The target was a STAS domain-containing protein from Actinomycetes.

Target sequence: MGPSLSRGDVPRLCASLAAALDPDEPRPAYCDVVTVTDPDMVTVDALLRLHLTARRRGHRLRFRGAGPDLLSLLSLTGFLSVLALDGADGA

Starting nanobody (VHH), numbered sequentially along the chain: QVQLVETGGGLVQAGGSLRLSCAASGSISSLKWVGWFRQAPGKEREFVATIFWIAPITYYADSVKGRFTISRDNGKNMVYLQMHSLKPEDTAIYYCAATTGSSEYNPNYYQYWGQGTQVTVSS

Here is the predicted structure of the unmutated complex.
């Protein structure tokens, strides 16, 4: 995920992911967000939509490598508990 | 119309580390997944790890979770497999593969394959 994601790109990204997932063999997946260094509300919207897109296909995304700015934004917007974050002990 | 070139294979002692690289070129805009499969002598080709082409969403085989990390360089059309804590049973030819299809893990859905690179883990 690049640092300059536009709002127009989010629906295309989600449609591409939905078309690429095998709904008959759901598996735990990771979404690496270590390169997200300048997050904004477009970023948060993109992560939530990716989460929901995967969930509709039976897949669960675990987000990993979230930096302090992204964690702060997710906390402020109330979405920290909605997204499954990796880096916890054994979850 | 997609070319995949692997590098980084070799001989390493058990417990060691190795990083494989895959350079993708050609008609790469339609790719969905680029990943790694491996084949040991006398065995079927097995899924190792894959990454979504337009976002860093990844999947791993259970046998490599916690030891292997797949990543990509957005600016260079490169996919990497970082391998740690290598075991003799990781010995295989590792293939980079790419698909435009709807299965992230099934080798039958991957249309493009590299030549393979040998990884040998000695005890």
């Amino acid at each position: 995920m690049g640092p300059s994601l536009s709002r127009g790109d989010v629906p295309r990204l989600c449609a591409s992911l939905a078309a690429a997932l095998d709904p008959d063999e759901p598996r735990p997946a990771y979404c690496d967000v270590v390169t997200v260094t300048d997050p904004d509300m477009v970023t948060v919207d993109a992560l939530l939509r990716l989460h929901l897109t995967a969930r509709r296909r039976g897949h669960r995304l675990r987000f990993r490598g979230a930096g302090p700015d992204l964690l702060s934004l997710l906390s402020l917007t109330g979405f920290l508990s909605v997204l499954a974050l990796d880096g916890a002990d054994g979850a | 119309q997609v070319q995949l070139v692997e590098t980084g294979g070799g001989l390493v002692q058990a417990g060691g580390s190795l990083r494989l690289s895959c350079a993708a070129s050609g008609s790469i805009s339609s790719l969905k997944w680029v990943g790694w499969f491996r084949q040991a002598p006398g065995k079927e080709r097995e899924f190792v790890a894959t990454i979504f082409w337009i976002a860093p969403i990844t999947y791993y085989a259970d046998s490599v979770k916690g030891r292997f990390t797949i990543s990509r360089d957005n600016g260079k059309n490169m996919v990497y497999l970082q391998m740690h804590s290598l075991k003799p049973e990781d010995t295989a030819i590792y293939y980079c593969a790419a698909t435009t299809g709807s299965s992230e893990y099934n080798p039958n859905y991957y249309q493009y394959w590299g030549q393979g690179t040998q990884v040998t883990v000695s005890s």

All structures and changes in binding described here were predicted by computation, and none was observed experimentally.

## Mutant 1: A55→L/Y105→A

With the starting design as the baseline, A55→L/Y105→A raised predicted affinity, and the mutant became the running best. In CDR2, A55 had only grazed target L13, whereas leucine packed against the target's helical residues L13 and L50. In CDR3, Y105 had lain against target D22, E25 and R27. Alanine kept only R27, which gained a salt bridge to binder E104. Better hydrophobic burial or a less crowded CDR3 could have explained the gain.

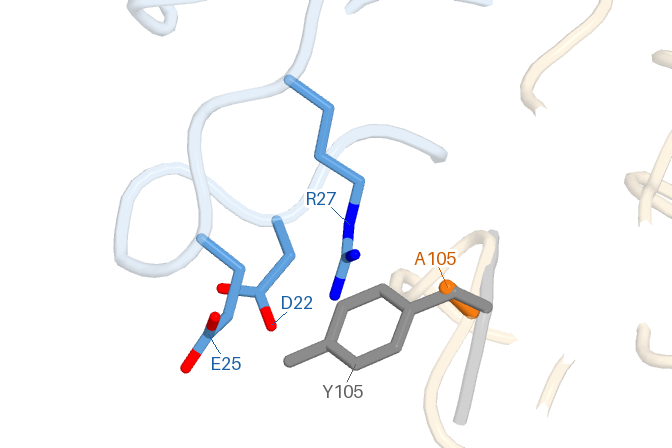
Y105→A beside target D22, E25 and R27, with the old side chain gray, the new one orange and target residues blue. Dashes in these pictures mark polar contacts in a single prediction; some don't hold up in repeat predictions, and the text doesn't count them.

## Mutant 2: E104→V/Y109→K

The E104→V/Y109→K mutant's predicted affinity rose above the running best, and both mutations were carried forward. Valine gave up the salt bridge to target R27 and a hydrogen bond to the target D22 backbone, retaining only glancing contacts. Binder S102, however, now nestled against target A20, L21 and D22, which may have outweighed those losses. Position 109, also in CDR3, made no lasting target contact with either side chain.

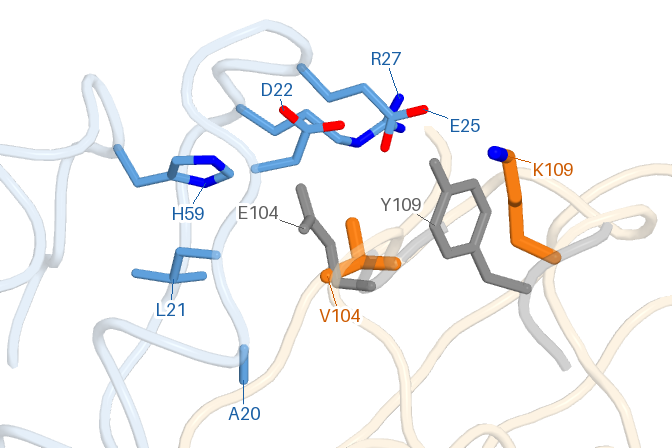
E104→V/Y109→K, with target A20, D22, E25 and R27.

## Mutant 3: A105→E

A105→E yielded a binder predicted to grip the target less firmly than the running best, and it was dropped. Glutamate kept alanine's contact with target R27 and added a salt bridge to it. The ion pair perhaps failed to repay the cost of stripping water from the carboxylate.

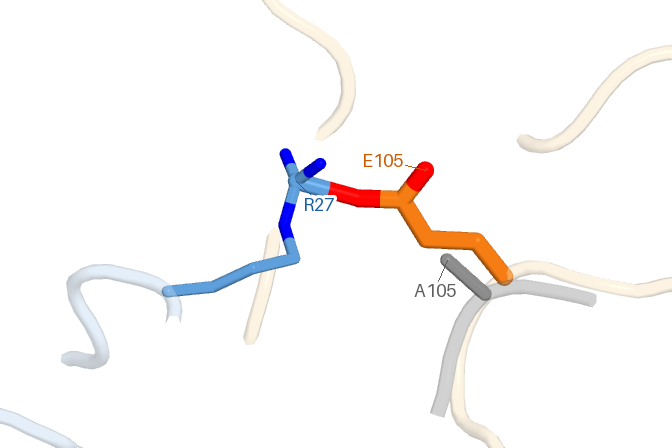
A105→E beside target R27.

## Mutant 4: L55→I/S102→L

In the modelled complex, L55→I/S102→L bound far less favorably than the running best and was not kept. Isoleucine still reached target L13 and L50. Binder L102 still lay against target A20, L21 and D22, but lost the backbone hydrogen bond to D22. Extra bulk against this target loop was a plausible cause, although altered branching at 55 could also have contributed.

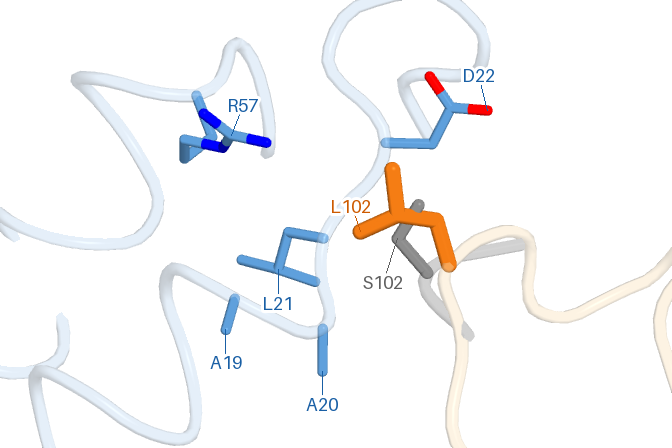
S102→L with target A19, A20, L21 and D22.

## Mutant 5: I57→H

Relative to the running best, I57→H sharply lowered predicted affinity and was rejected. I57, in CDR2, had sat among target L17, C31 and L61, a hydrophobic patch where helix meets sheet. The mutant could not be placed reliably, so its contacts were unknown. A polar, flat imidazole presumably suited that patch poorly.

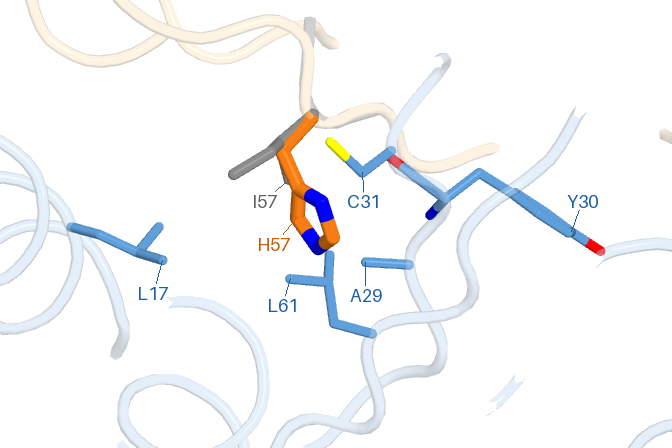
I57→H laid onto the earlier design's pose, with target L17, C31 and L61.

## Mutant 6: L55→V/S102→G

The computed affinity of L55→V/S102→G sank far below the running best, which stayed in place. The shorter valine kept target L13 but exchanged L50 for M1. Glycine preserved the backbone hydrogen bond to target D22 while losing serine's packing on A20, L21 and D22. Each mutation removed packing acquired in an earlier improvement, so either could have been responsible.

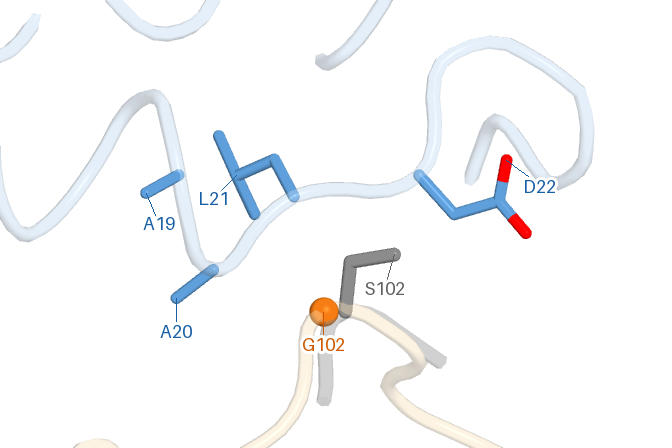
S102→G with target A19, A20, L21 and D22.

## Mutant 7: F52→Y/I57→L

F52→Y/I57→L gave a binder expected to hold the target much less firmly than the running best, and it was discarded. In CDR2, F52 had covered target S16, L17 and A20, sharing L17 with binder I57. No trustworthy arrangement emerged for the mutant. The added hydroxyl or the reshaped aliphatic side chain may have disturbed a close fit around that helix.

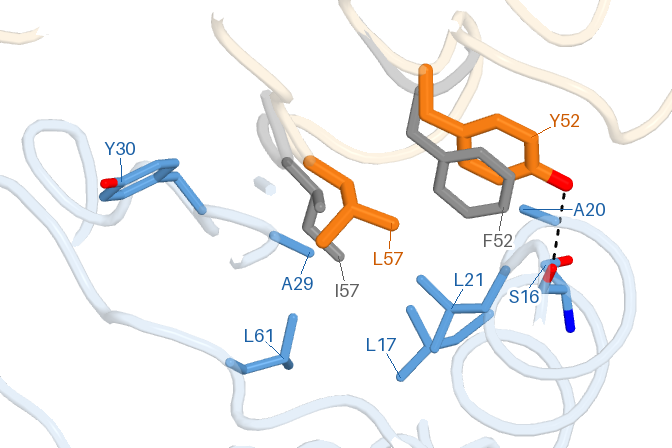
F52→Y/I57→L with target S16, L17, A20 and L61.

## Mutant 8: S103→K/A105→Q

In simulations, S103→K/A105→Q bound much less favorably than the running best, and neither CDR3 mutation was retained. Lysine replaced serine's hydrogen bond to target E25 with packing and a salt bridge to D22. Glutamine touched target R27, as alanine had, and binder S102 lost its backbone bond to target D22. The longer side chains may have unsettled the loop's fit.

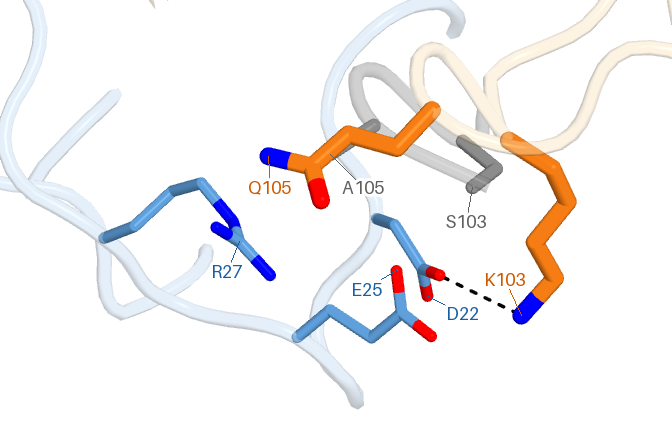
S103→K/A105→Q with target D22, E25 and R27.

## Mutant 9: Y59→T/V104→H

Y59→T/V104→H kept predicted affinity near that of the running best and was not adopted. Binder Y59, in CDR2, had contacted target L21, R27, P28, A29 and H59, hydrogen-bonding to the last. Threonine reached only A29. Meanwhile, binder H104 packed against target R27 and H59 and made a backbone hydrogen bond to E25, and binder K65 bonded to target Y30. Either these gains compensated, or the tyrosine was worth less than its broad footprint suggested.

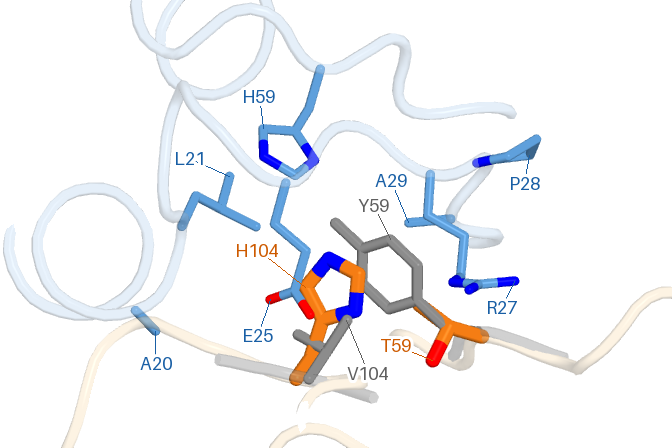
Y59→T/V104→H with target E25, R27, A29 and H59.

## Mutant 10: L55→K/T58→S

The L55→K/T58→S mutant's predicted affinity fell far below the running best, and it was set aside. L55 had rested on target L13 and L50, while T58, also in CDR2, paired its backbone with target Y30. The mutant's binding mode was too uncertain to interpret. Placing a charge against leucines seemed the likelier problem, since serine can make the same backbone bond as threonine.

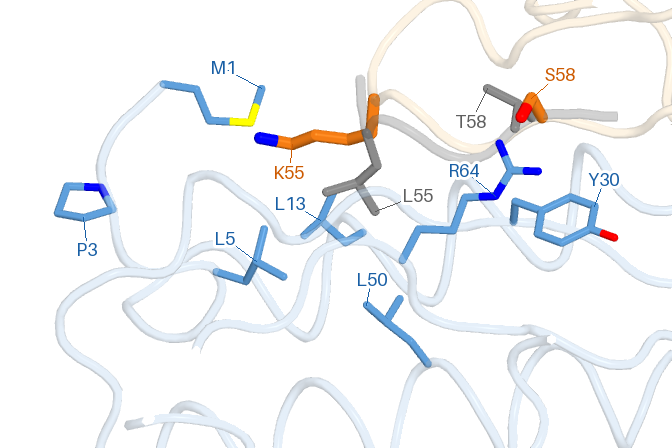
L55→K/T58→S with target L13, Y30 and L50.

## Mutant 11: P56→R

P56→R produced a binder with a far weaker predicted grip than the running best, and it was not kept. Arginine preserved this CDR2 position's packing on target M1 and D32 and its backbone bond with D32, and added a salt bridge to that aspartate. The contacts did not explain the loss. Proline's ring may have held the loop in a shape suited to binding.

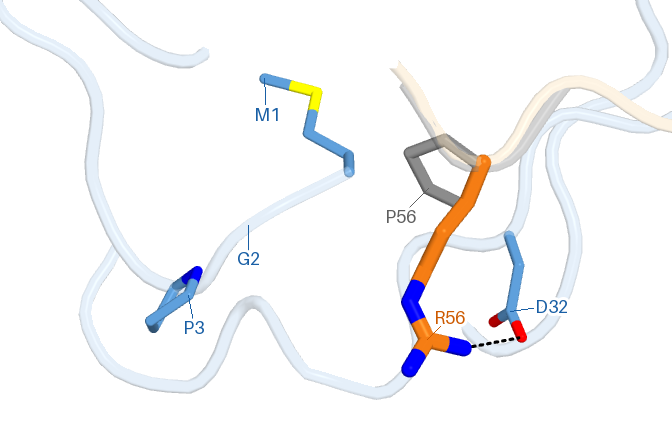
P56→R beside target M1 and D32.

## Mutant 12: Y59→I

In the modelled complex, Y59→I bound more favorably than the running best and replaced it. Isoleucine kept target R27 and A29 but gave up L21, P28 and H59, including the hydrogen bond. Binder Y60 also left target Y30, and binder S102 lost its backbone bond to target D22. These losses offered no direct explanation for the gain, but a compact hydrophobic side chain may have fitted beside the target strand with less strain.

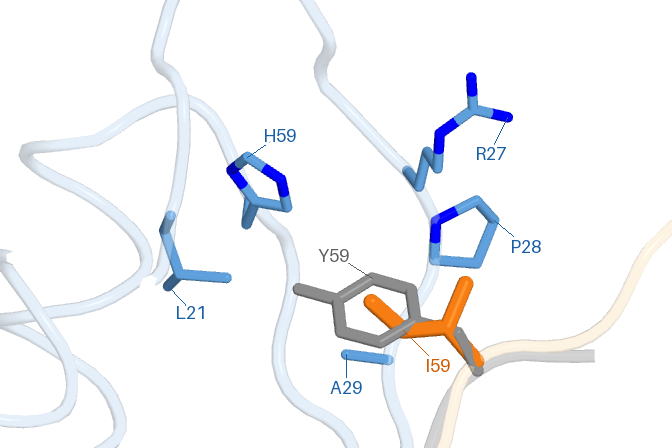
Y59→I with target L21, R27, P28, A29 and H59.

## Mutant 13: I54→A/T58→S

Against the new running best, I54→A/T58→S left predicted affinity at about baseline and was not carried forward. In CDR2, alanine merely brushed target L13, where isoleucine had packed. Serine kept threonine's hydrogen bonding to the target Y30 backbone. The binder's framework residue Y60 regained target Y30 and bonded to R64, possibly offsetting a small loss at 54.

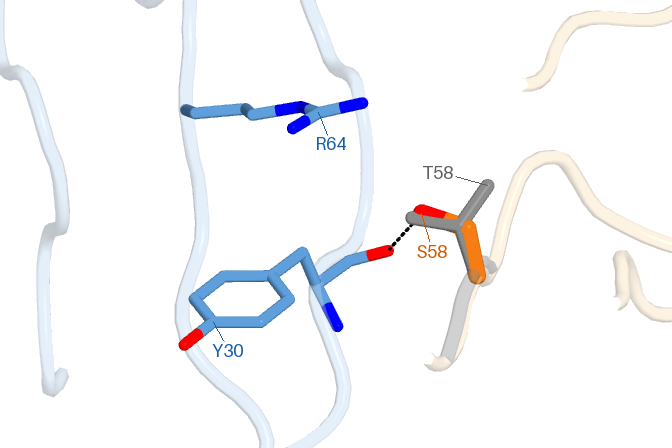
T58→S with target Y30 and R64.

## Mutant 14: T58→S/Q111→D

The computed affinity of T58→S/Q111→D stayed roughly level with the running best, which was retained. Serine again preserved the bonds to the backbone of target Y30, and binder Y60 again packed on that residue. Position 111, in CDR3, had no persistent target contact before or after. The methyl group of T58 therefore appeared dispensable.

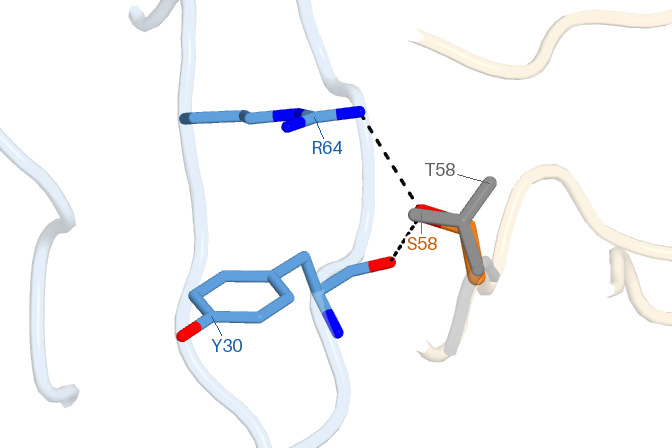
T58→S beside target Y30 and R64.

## Mutant 15: K32→N/I54→A

K32→N/I54→A yielded a binder predicted to hold on about as firmly as the running best, and it was not adopted. In CDR1, asparagine lay against target A20 just as lysine had, while A54 again only skimmed target L13. Neither the charge at binder position 32 nor the bulk at 54 seemed essential.

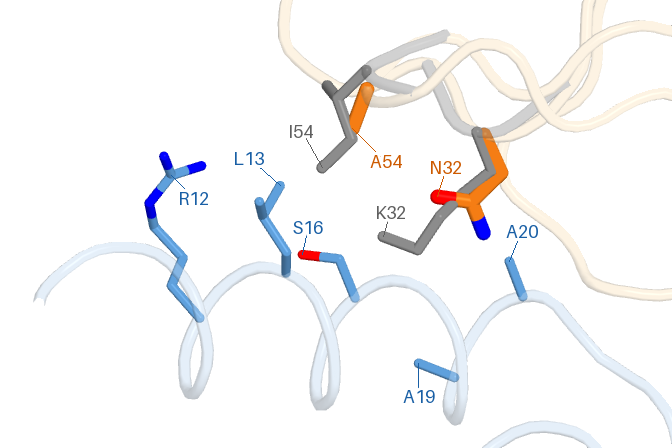
K32→N/I54→A with target L13, S16 and A20.

## Mutant 16: F52→Y/S102→T

In simulations, F52→Y/S102→T bound far less favorably than the running best and was rejected. Tyrosine hydrogen-bonded to target S16 and kept A20, but lost L17. Threonine kept target A20 while losing L21 and D22. Binder I54 also came off target L13, although binder Y60 gained target Y30. The new polar bonds apparently could not replace the lost packing, but the cost could not be assigned to one mutation.

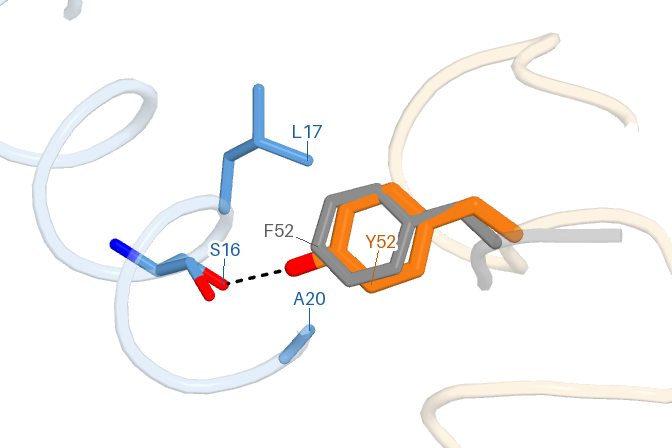
F52→Y with target S16, L17 and A20.

## Mutant 17: I54→M/P56→I

Compared with the running best, I54→M/P56→I greatly lowered predicted affinity and was dropped. Methionine kept target L13 and added S16, and binder Y60 picked up target Y30. I56 maintained the packing and backbone bond with target D32 but lost M1. As with P56→R, the result was consistent with a need for proline's rigidity, though methionine could have shared the blame.

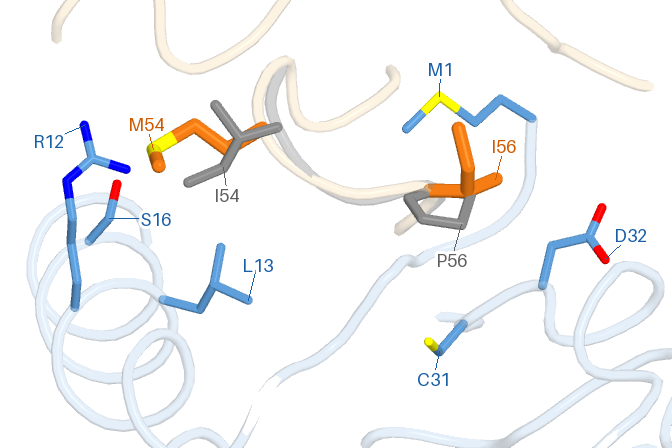
I54→M/P56→I with target M1, L13, S16 and D32.

## Mutant 18: F52→L/I59→V

The F52→L/I59→V mutant's predicted affinity sank below the running best, and it was not kept. Leucine retained target A20 but lost S16 and L17, while valine still touched target R27 and A29. Binder I54 gained target S16, and binder V104 settled against target R27. Reduced coverage of the helix at 52 was the most visible candidate for the decline, although it was not tested alone.

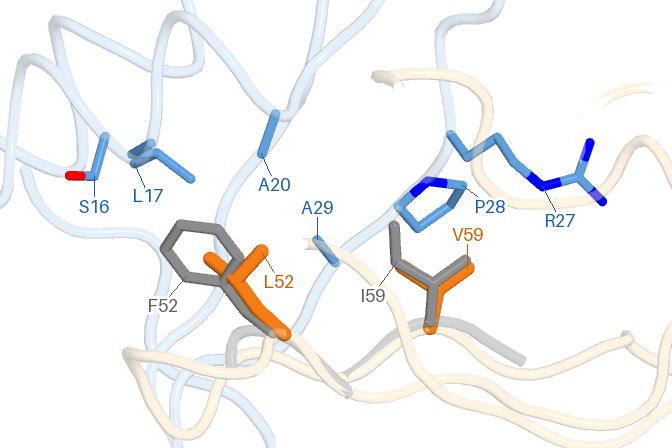
F52→L/I59→V with target S16, L17, A20, R27 and A29.

## The final design and what the target favored

Mutant 12 was the best overall. It carried A55→L/Y59→I/E104→V/Y105→A/Y109→K and was predicted to bind far better than the starting nanobody, with a confidently modelled interface.

Final sequence: QVQLVETGGGLVQAGGSLRLSCAASGSISSLKWVGWFRQAPGKEREFVATIFWILPITIYADSVKGRFTISRDNGKNMVYLQMHSLKPEDTAIYYCAATTGSSVANPNKYQYWGQGTQVTVSS

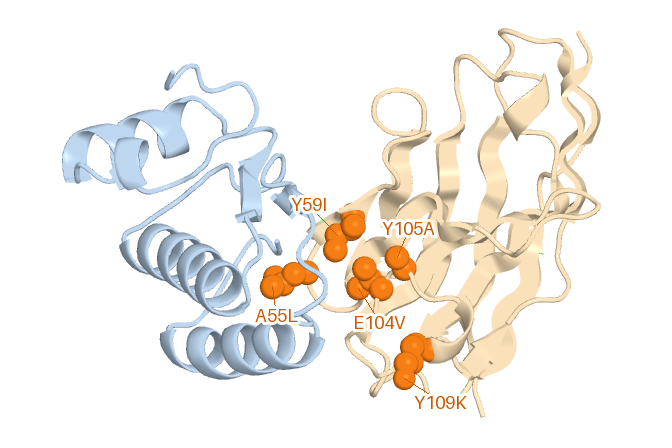
The final complex, with the target pale blue, the binder pale orange and the side chains that differ from the start as orange spheres.

The predictions favored an interface carried by a hydrophobic CDR2. That meant phenylalanine at 52 over target S16, L17 and A20, leucine at 55 against target L13 and L50, and isoleucine at 57 among target L17, C31 and L61. Proline at 56 and threonine or serine at 58 paired their backbones with the target strand at D32 and Y30. At 59, isoleucine was preferred to tyrosine. Single mutations supported the choices at 56, 57 and 59, whereas the others rested on paired changes.

Around this core, binder W33, which was never varied, contacted target A20 and L21. In CDR3, the predictions favored small residues facing the target loop from L21 to R27: serine at 102 and 103, and alanine at 105. Binder positions 32, 54, 104, 109 and 111 appeared more tolerant.

The changes to avoid were polar or charged groups in the hydrophobic core, loss of P56 and replacement of S102. Added salt bridges were also a poor guide, since every mutant in which a newly introduced side chain paired with target D22, R27 or D32 had lower predicted affinity.